# Fitting a nanobody to Veg protein

The surface of Veg protein that this nanobody covers is built from β-strands, nearby loops and the end of a helix. It mixes exposed backbone and hydrophobic surface with charged side chains.

The target sequence is: MPNSIVEIKKKLDERIGEHVLVKAQAGRKRITTHHGILSKTYPAVFVIHLNDEQGTLDRVSYSYTDLLTRNISIAFDEAE

The starting nanobody is: EVQLVESGGGLVQAGGSLRLSCVASGIISISYSMAWYRQPPGNERDWVATIYRDTTYYADSVKGRFTVSRDNAKNTLYLQMNSLEPEDTATYYCWDSSRRIWGQGTLVTVSS

Backbone model:
């Protein structure tokens, strides 16, 4: 696991445009799961472009701190 | 050995349409996760659209104008590009996310 925001951003920069599964804490033992595309990275946050078929949020931003503190986890599709 | 070959690029006037194709060879089916990227002249490669299983995703700059689709019987990924703008000028690349392979690219030039 990268130990800094810079290391996390560097790893995510290499994977822009890839499909991700994001699991996020949503209060009292509630975990939300989102499927999306890592569409853009900024110095402090990254953006996941969600499936927008339902007219809800079509993208979500997360801080790199959320990854460091494990408030969220992300998984990419890996080739074997 | 798997190869991705894009075609359908060319010169088109603003407001026009093009349909890009990406044909996979050396496999019986394309991956469930396929994408289109583009590289404008002198710039880095940008994400355009992804089809993941039956769900499609689009960059904001192309949403509503571009449609990604696939035909599994033909091992072909498509990108329908409508209402083209000069800013869409780029080399378009097909990307297989599962195999992590790129196509060779097809040039799209949109003139005003």
């Amino acid at each position: 696991m990268p130990n800094s925001i810079v290391e996390i951003k560097k790893k995510l920069d290499e994977r822009i445009g890839e499909h991700v599964l994001v699991k996020a804490q949503a209060g009292r033992k509630r975990i939300t799961t989102h499927h999306g595309i890592l569409s853009k990275t900024y110095p402090a946050v990254f953006v996941i472009h969600l499936n927008d078929e339902q007219g809800t949020l079509d993208r979500v931003s997360y801080s790199y701190t959320d990854l460091l503190t494990r408030n969220i986890s992300i998984a990419f599709d890996e080739a074997e | 050995e798997v190869q991705l070959v894009e075609s359908g690029g060319g010169l088109v006037q603003a407001g026009g349409s093009l349909r890009l194709s990406c044909v996979a060879s050396g496999i019986i089916s394309i991956s469930y996760s396929m994408a289109w990227y583009r590289q404008p002249p002198g710039n880095e490669r940008d994400w355009v659209a992804t089809i993941y299983r039956d769900t499609t995703y689009y960059a904001d700059s192309v949403k509503g104008r571009f449609t990604v689709s696939r035909d599994n019987a033909k091992n072909t990924l498509y990108l329908q590009m409508n209402s083209l703008e000069p800013e869409d000028t780029a080399t378009y690349y097909c990307w297989d996310s599962s195999r992590r392979i790129w196509g060779q690219g097809t040039l799209v030039t949109v003139s005003s």

All structures and outcomes here are computed predictions, untested by experiment. Numbering runs sequentially along each chain rather than following an antibody scheme, and residues belong to the binder unless marked as the target's.

Initially, framework Trp47 and the CDR2 loop cover target Ile37, while Arg100 in CDR3 pairs with target Glu18. Each candidate mutates the baseline, the best design so far.

## Candidate 1

What happens to binding with Y52H, T55P, Y57F and R100L? It probably deteriorates. In the baseline, the three CDR2 residues rest against a patch including target His19, Ile37 and Asn51, and Arg100 supplies a salt bridge that leucine cannot make. The candidate has no reliable pose, so the cause is uncertain.

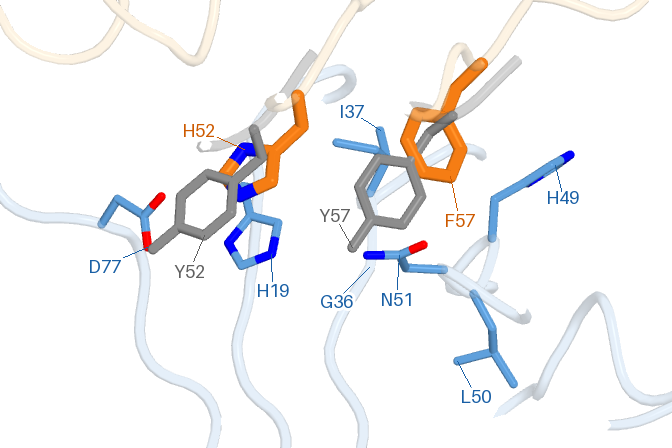
Y57F and Y52H near target His19, Ile37 and Asn51, with old side chains gray, new ones orange and target residues blue. Dashes in these pictures mark polar contacts in a single prediction; some don't hold up in repeat predictions, and the text doesn't count them.

## Candidate 2

Is a candidate with Y57T and S98V likely to gain or lose affinity? It is likely to gain. Thr57 keeps the tyrosine's contact with target Ile37, touches target His49 and hydrogen-bonds to target Asn51, where the ring only packed. Val98, like the serine, merely grazes the target's tail. The hydrogen bond may help, though neither mutation is tested alone. Both carry forward.

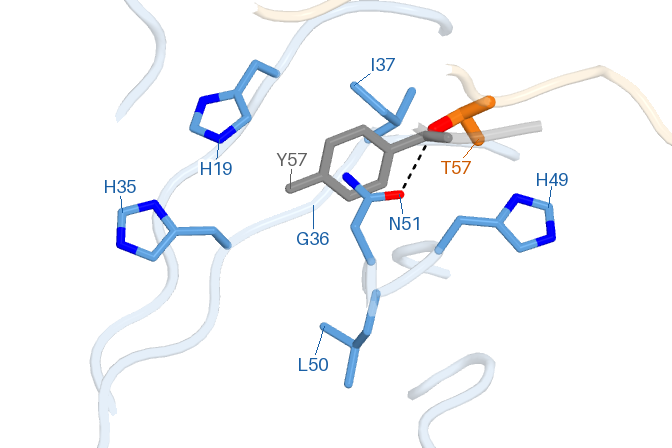
Y57T beside target Ile37, His49 and Asn51.

## Candidate 3

Do I28L, A35S, T55I and W95R make binding worse than the baseline's? No, it is predicted to be better. In CDR3, Arg95 forms a salt bridge with target Glu18, which tryptophan hardly reached. In CDR1, Ser35 adds a hydroxyl that bonds to the backbone of target Gly17. Tyr32 and Arg100 also gain hydrogen bonds to target Asp77.

Leu28 makes no lasting contact and Ile55 stays against target Asn51, so the polar additions seem the likelier explanation. All four mutations join the baseline.

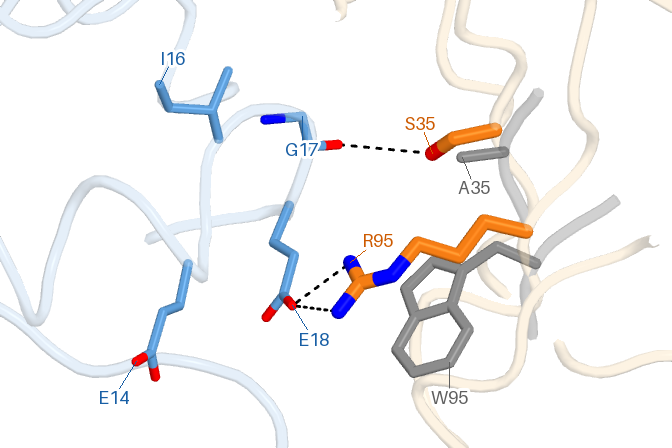
W95R and A35S near target Gly17 and Glu18.

## Candidate 4

How does binding respond to I55Y and V98L? It probably improves. Valine leaned on target Ala79, whereas the longer Leu98 spans target Asp77, Glu78 and Ala79. Tyr55 takes over the contact with target Asn51. Broader coverage of the target's tail may outweigh some packing lost by Tyr32 and Tyr37. Both mutations are kept.

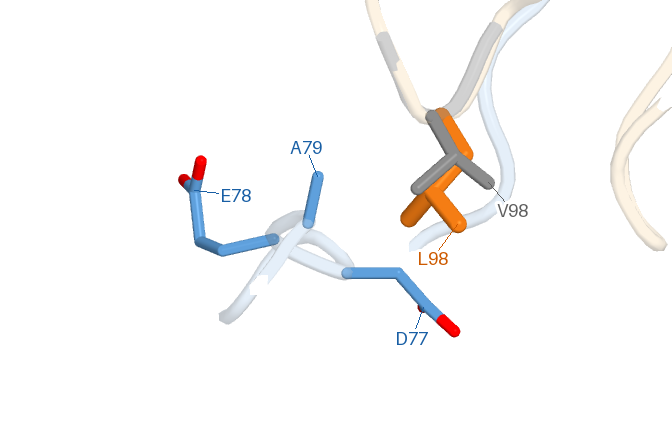
V98L alongside target Asp77, Glu78 and Ala79.

## Candidate 5

Should affinity rise or fall with Y32L, T50H, Y52D and Y58F? It is expected to fall sharply. Tyr32 and Tyr52 had hydrogen-bonded to target Asp77, and Thr50 to the backbone of target Gly17, while Tyr58 was peripheral. No dependable pose emerges, but an aspartate at 52 could repel its predecessor's acidic partner.

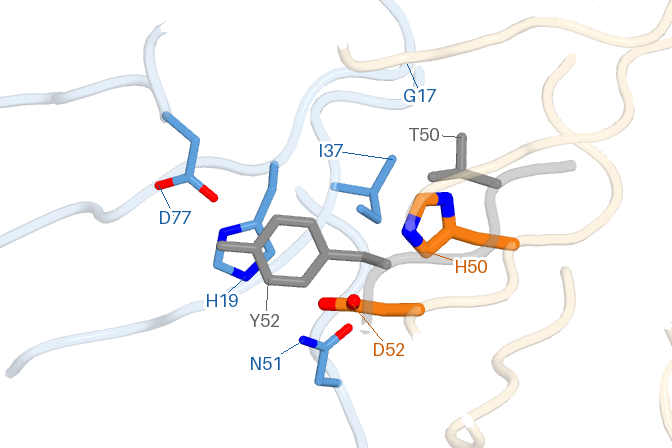
Y52D and T50H near target Gly17, His19, Ile37 and Asp77.

## Candidate 6

Is a candidate carrying D54H, Y55T, T57Y and R95W worse than the baseline? Yes, it is predicted to be far worse. Trp95 gives up the salt bridge to target Glu18. Tyr57 trades a hydrogen bond with target Asn51 for one with target His19, and Leu98 loses packing on the tail. Contacts at 54 and 55 hardly change, which points toward the other two mutations.

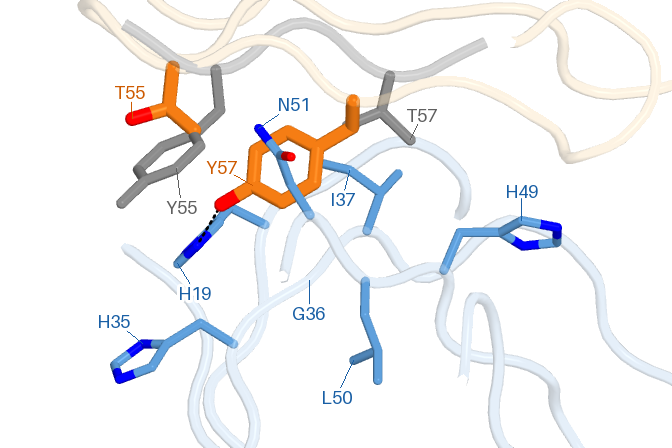
T57Y and Y55T near target His19, Ile37 and Asn51.

## Candidate 7

What do Y32L, Y55R, Y58V and R100I do to binding? They probably weaken it greatly. Arg100 had bridged target Glu18 and Glu78, and Tyr32 had bonded to target Asp77, but neither replacement holds a contact. Position 58 stays marginal. Arg55 finds a salt bridge with target Glu53 and a bond to the backbone of target Asn51, apparently too little to compensate.

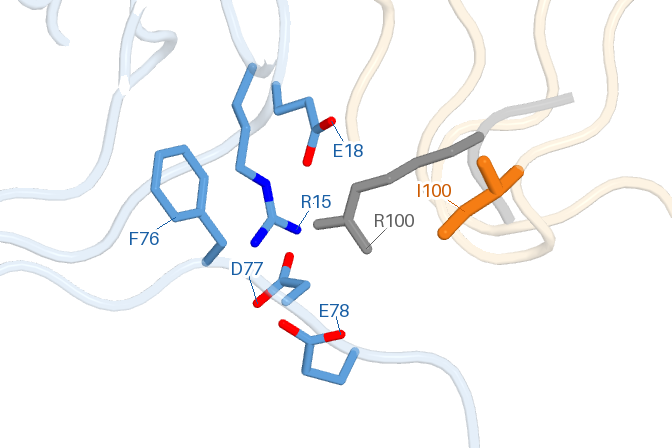
R100I among target Arg15, Glu18, Asp77 and Glu78.

## Candidate 8

Are L98N and R100F likely to add affinity or cost it? They are likely to cost a great deal. Asn98 exchanges leucine's packing for a backbone hydrogen bond with target Glu80. Phe100 settles on target Ala79 but cannot replace arginine's salt bridges, suggesting that a neutral ring suits this acidic patch poorly.

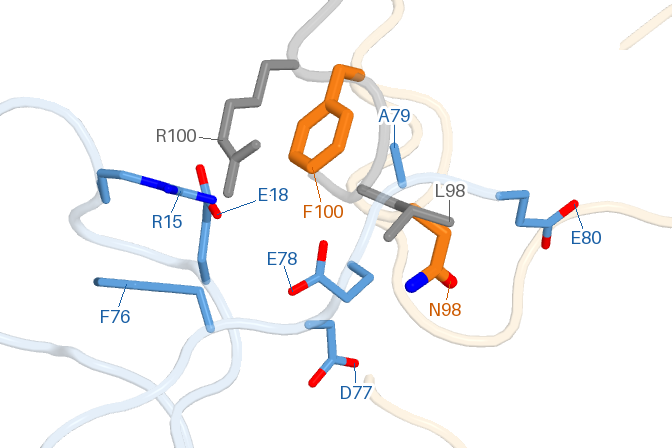
R100F and L98N near target Glu18, Glu78, Ala79 and Glu80.

## Candidate 9

Is binding worse with Y52Q and R95V? Yes, it is modelled as much worse. Glutamine removes the ring that lay against target His19 and Asp77, and valine removes a charge paired with target Glu18. Either loss could matter, but the candidate cannot be placed reliably enough to tell.

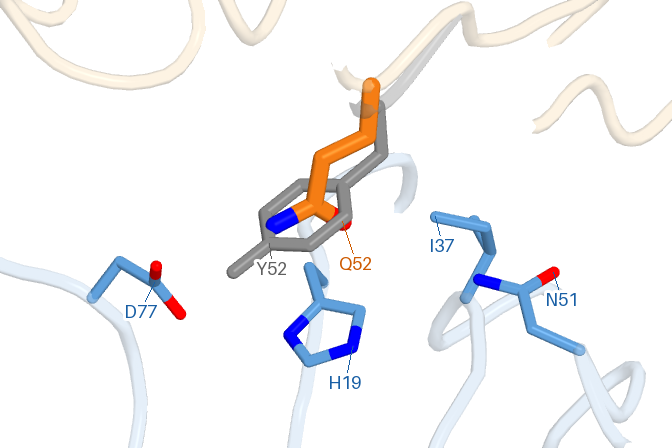
Y52Q, overlaid on the baseline's pose, near target His19 and Asp77.

## Candidate 10

What happens when the binder carries T57Y and L98R? Binding probably deteriorates. Arg98 makes a salt bridge with target Glu80, but Arg100 loses its bonds to target Asp77 and Glu78, so the two arginines may compete for the tail. Tyr57 also forfeits the hydrogen bond to target Asn51.

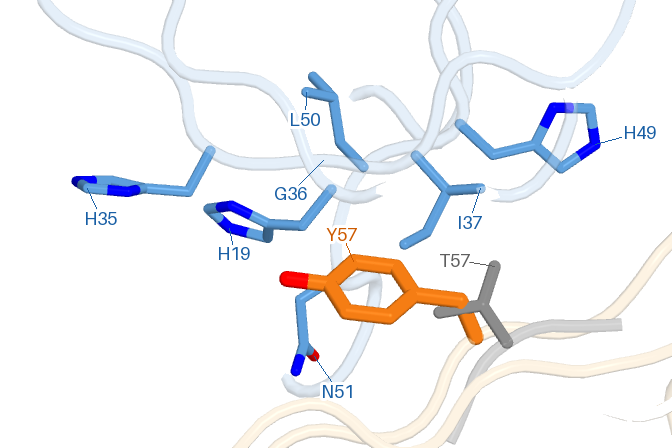
T57Y beside target Gly36, Ile37, Leu50 and Asn51.

## Candidate 11

Would a candidate with S97R and L98Y gain or lose affinity? It would probably lose heavily. Little Ser97 had only brushed target Gly17 and Glu18, while Leu98 lay along the tail. Two larger side chains might crowd this region, though without a trustworthy pose that remains a guess.

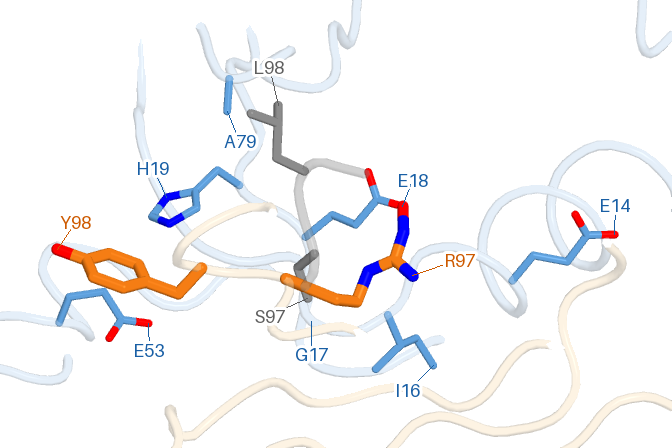
S97R and L98Y near target Gly17, Glu18 and Ala79.

## Candidate 12

Do Y52F and T57Y leave binding worse than the baseline's? Yes, it is predicted to be worse. Phe52 still rests on target His19 and Asp77, but lacks the hydroxyl that bonded to the latter. Tyr57 touches target Asn51 without bonding to it. Packing largely survives, which suggests that one or both hydrogen bonds matter.

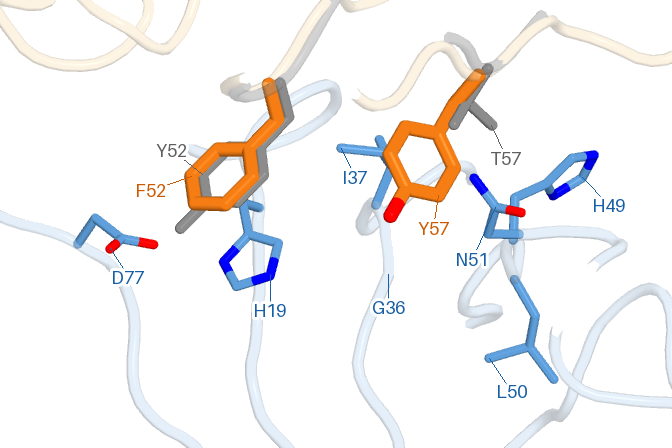
T57Y and Y52F near target His19, Asn51 and Asp77.

## Candidate 13

How does binding fare with Y32D, T50L, T57Y and R100N? It probably suffers badly. Asp32 and Asn100 fall out of steady contact, and Tyr52 loses its hydrogen bond, stripping target Asp77 of its polar partners. Leu50 and Tyr57 still cover target Ile37, but without the threonines' bonds to target Gly17 and Asn51.

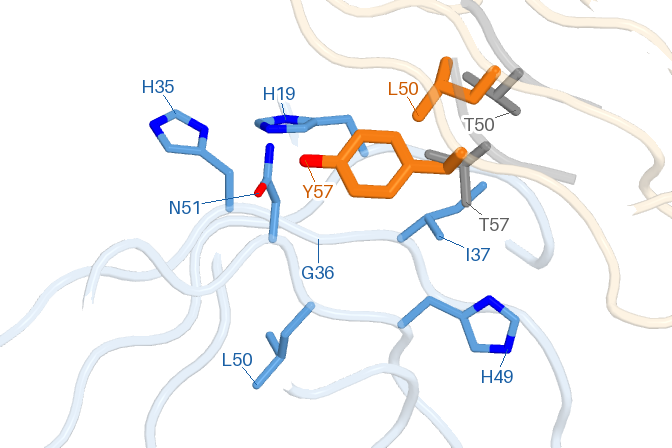
T57Y and T50L around target His19, Ile37 and Asn51.

## Candidate 14

Is affinity likely to go up or down with Y32N, T50V, Y58L and L98V? It is likely to go far down. Val50 resembles threonine in shape but cannot bond to target Gly17. Asn32 and Val98 no longer reach target Asp77, and Tyr52 loses its hydrogen bond there. Leu58 remains at the fringe.

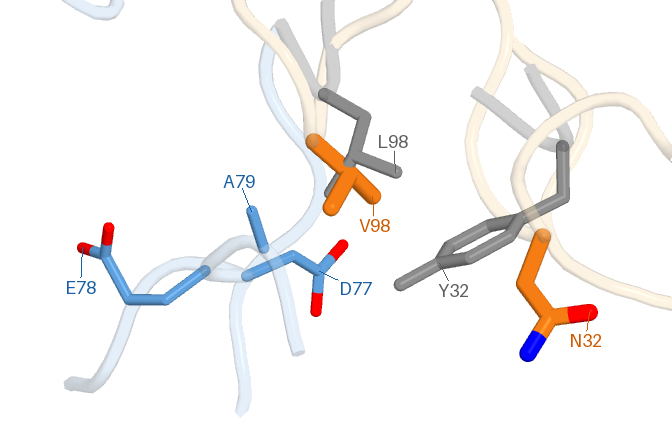
L98V and Y32N near target Asp77, Glu78 and Ala79.

## Candidate 15

Is the candidate with Y52N and L98I a weaker binder than the baseline? Yes, it is computed to be much weaker. Asn52 keeps a hydrogen bond to target Asp77, so that bond alone seems insufficient. The ring's packing on that aspartate goes, as does Tyr32's bond to it. Target Glu78 loses its contact with position 98 and its salt bridge with Arg100, although Tyr32 finds new contacts on the tail.

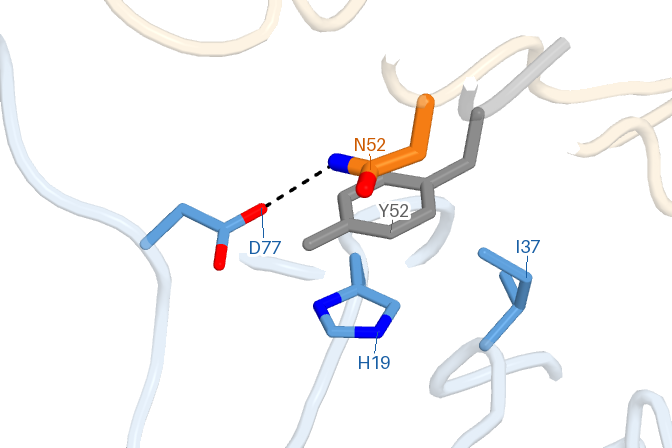
Y52N beside target His19, Ile37 and Asp77.

## Candidate 16

What becomes of binding with S35R, Y55F, S97N and L98I? It probably declines steeply. Ser35 had bonded to the backbone of target Gly17, where arginine may be too long to fit. The other mutations alter residues facing target Asn51, Glu18 and the tail, and no credible pose is available to separate their effects.

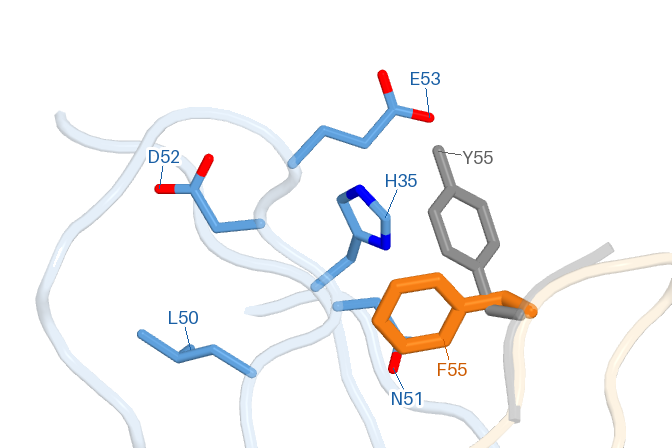
Y55F, overlaid on the baseline's pose, near target Asn51 and Glu53.

## Candidate 17

Should T57Y and R95W raise or lower affinity? They are expected to lower it substantially. The hydrogen bond from 57 to target Asn51 and the salt bridge from 95 to target Glu18 both disappear. The nanobody also shifts, and Tyr32 and Thr50 lose their bonds to target Asp77 and Gly17, respectively.

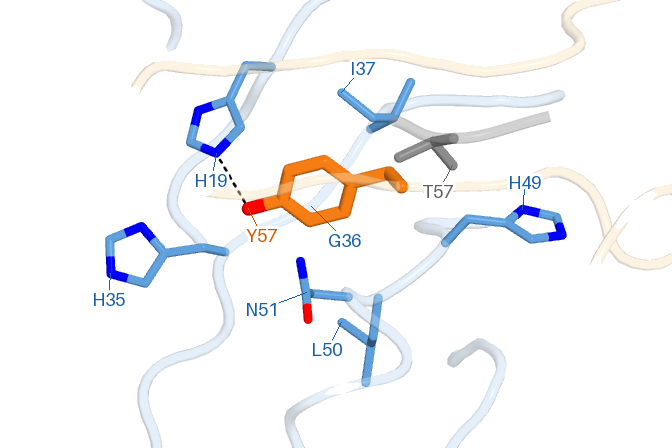
T57Y near target Ile37, His49 and Asn51.

## What Veg protein wants from a binder

The best design is candidate 4, predicted to bind far better than the start and modelled with a confident interface. It carries I28L, A35S, T55Y, Y57T, W95R and S98L.

Its sequence is: EVQLVESGGGLVQAGGSLRLSCVASGILSISYSMSWYRQPPGNERDWVATIYRDYTTYADSVKGRFTVSRDNAKNTLYLQMNSLEPEDTATYYCRDSLRRIWGQGTLVTVSS

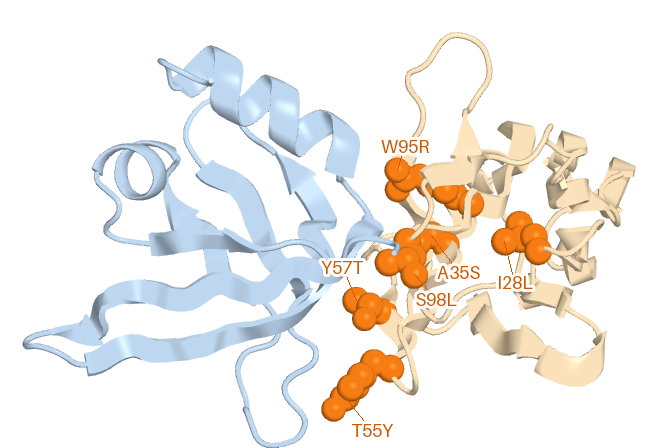
The final complex, with the target pale blue, the binder pale orange and side chains that differ from the start as orange spheres.

The predictions favor arginines at 95 and 100, sharing target Glu18, with Arg100 also reaching target Glu78. They favor tyrosines at 32 and 52 to hydrogen-bond with target Asp77, and leucine at 98 to lie along the tail. Small hydroxyl side chains appear to suit the middle of the site: Ser35 and Thr50 for the backbone of target Gly17, and Thr57 for target Asn51, on which Tyr55 also rests.

The framework contributes through residues that no candidate changes. Tyr37 bonds to the backbone of target Ile16, Trp47 covers target Ile37, and Asp60 and Lys63 pair with target Arg59 and Asp58.

Because mutations always come in groups, each preference is an inference. Taken together, the predictions argue against neutralizing either arginine, replacing the tyrosines at 32 and 52, adding bulk at 35, 50, 57 or 97, or reaching for new salt bridges at the expense of existing ones.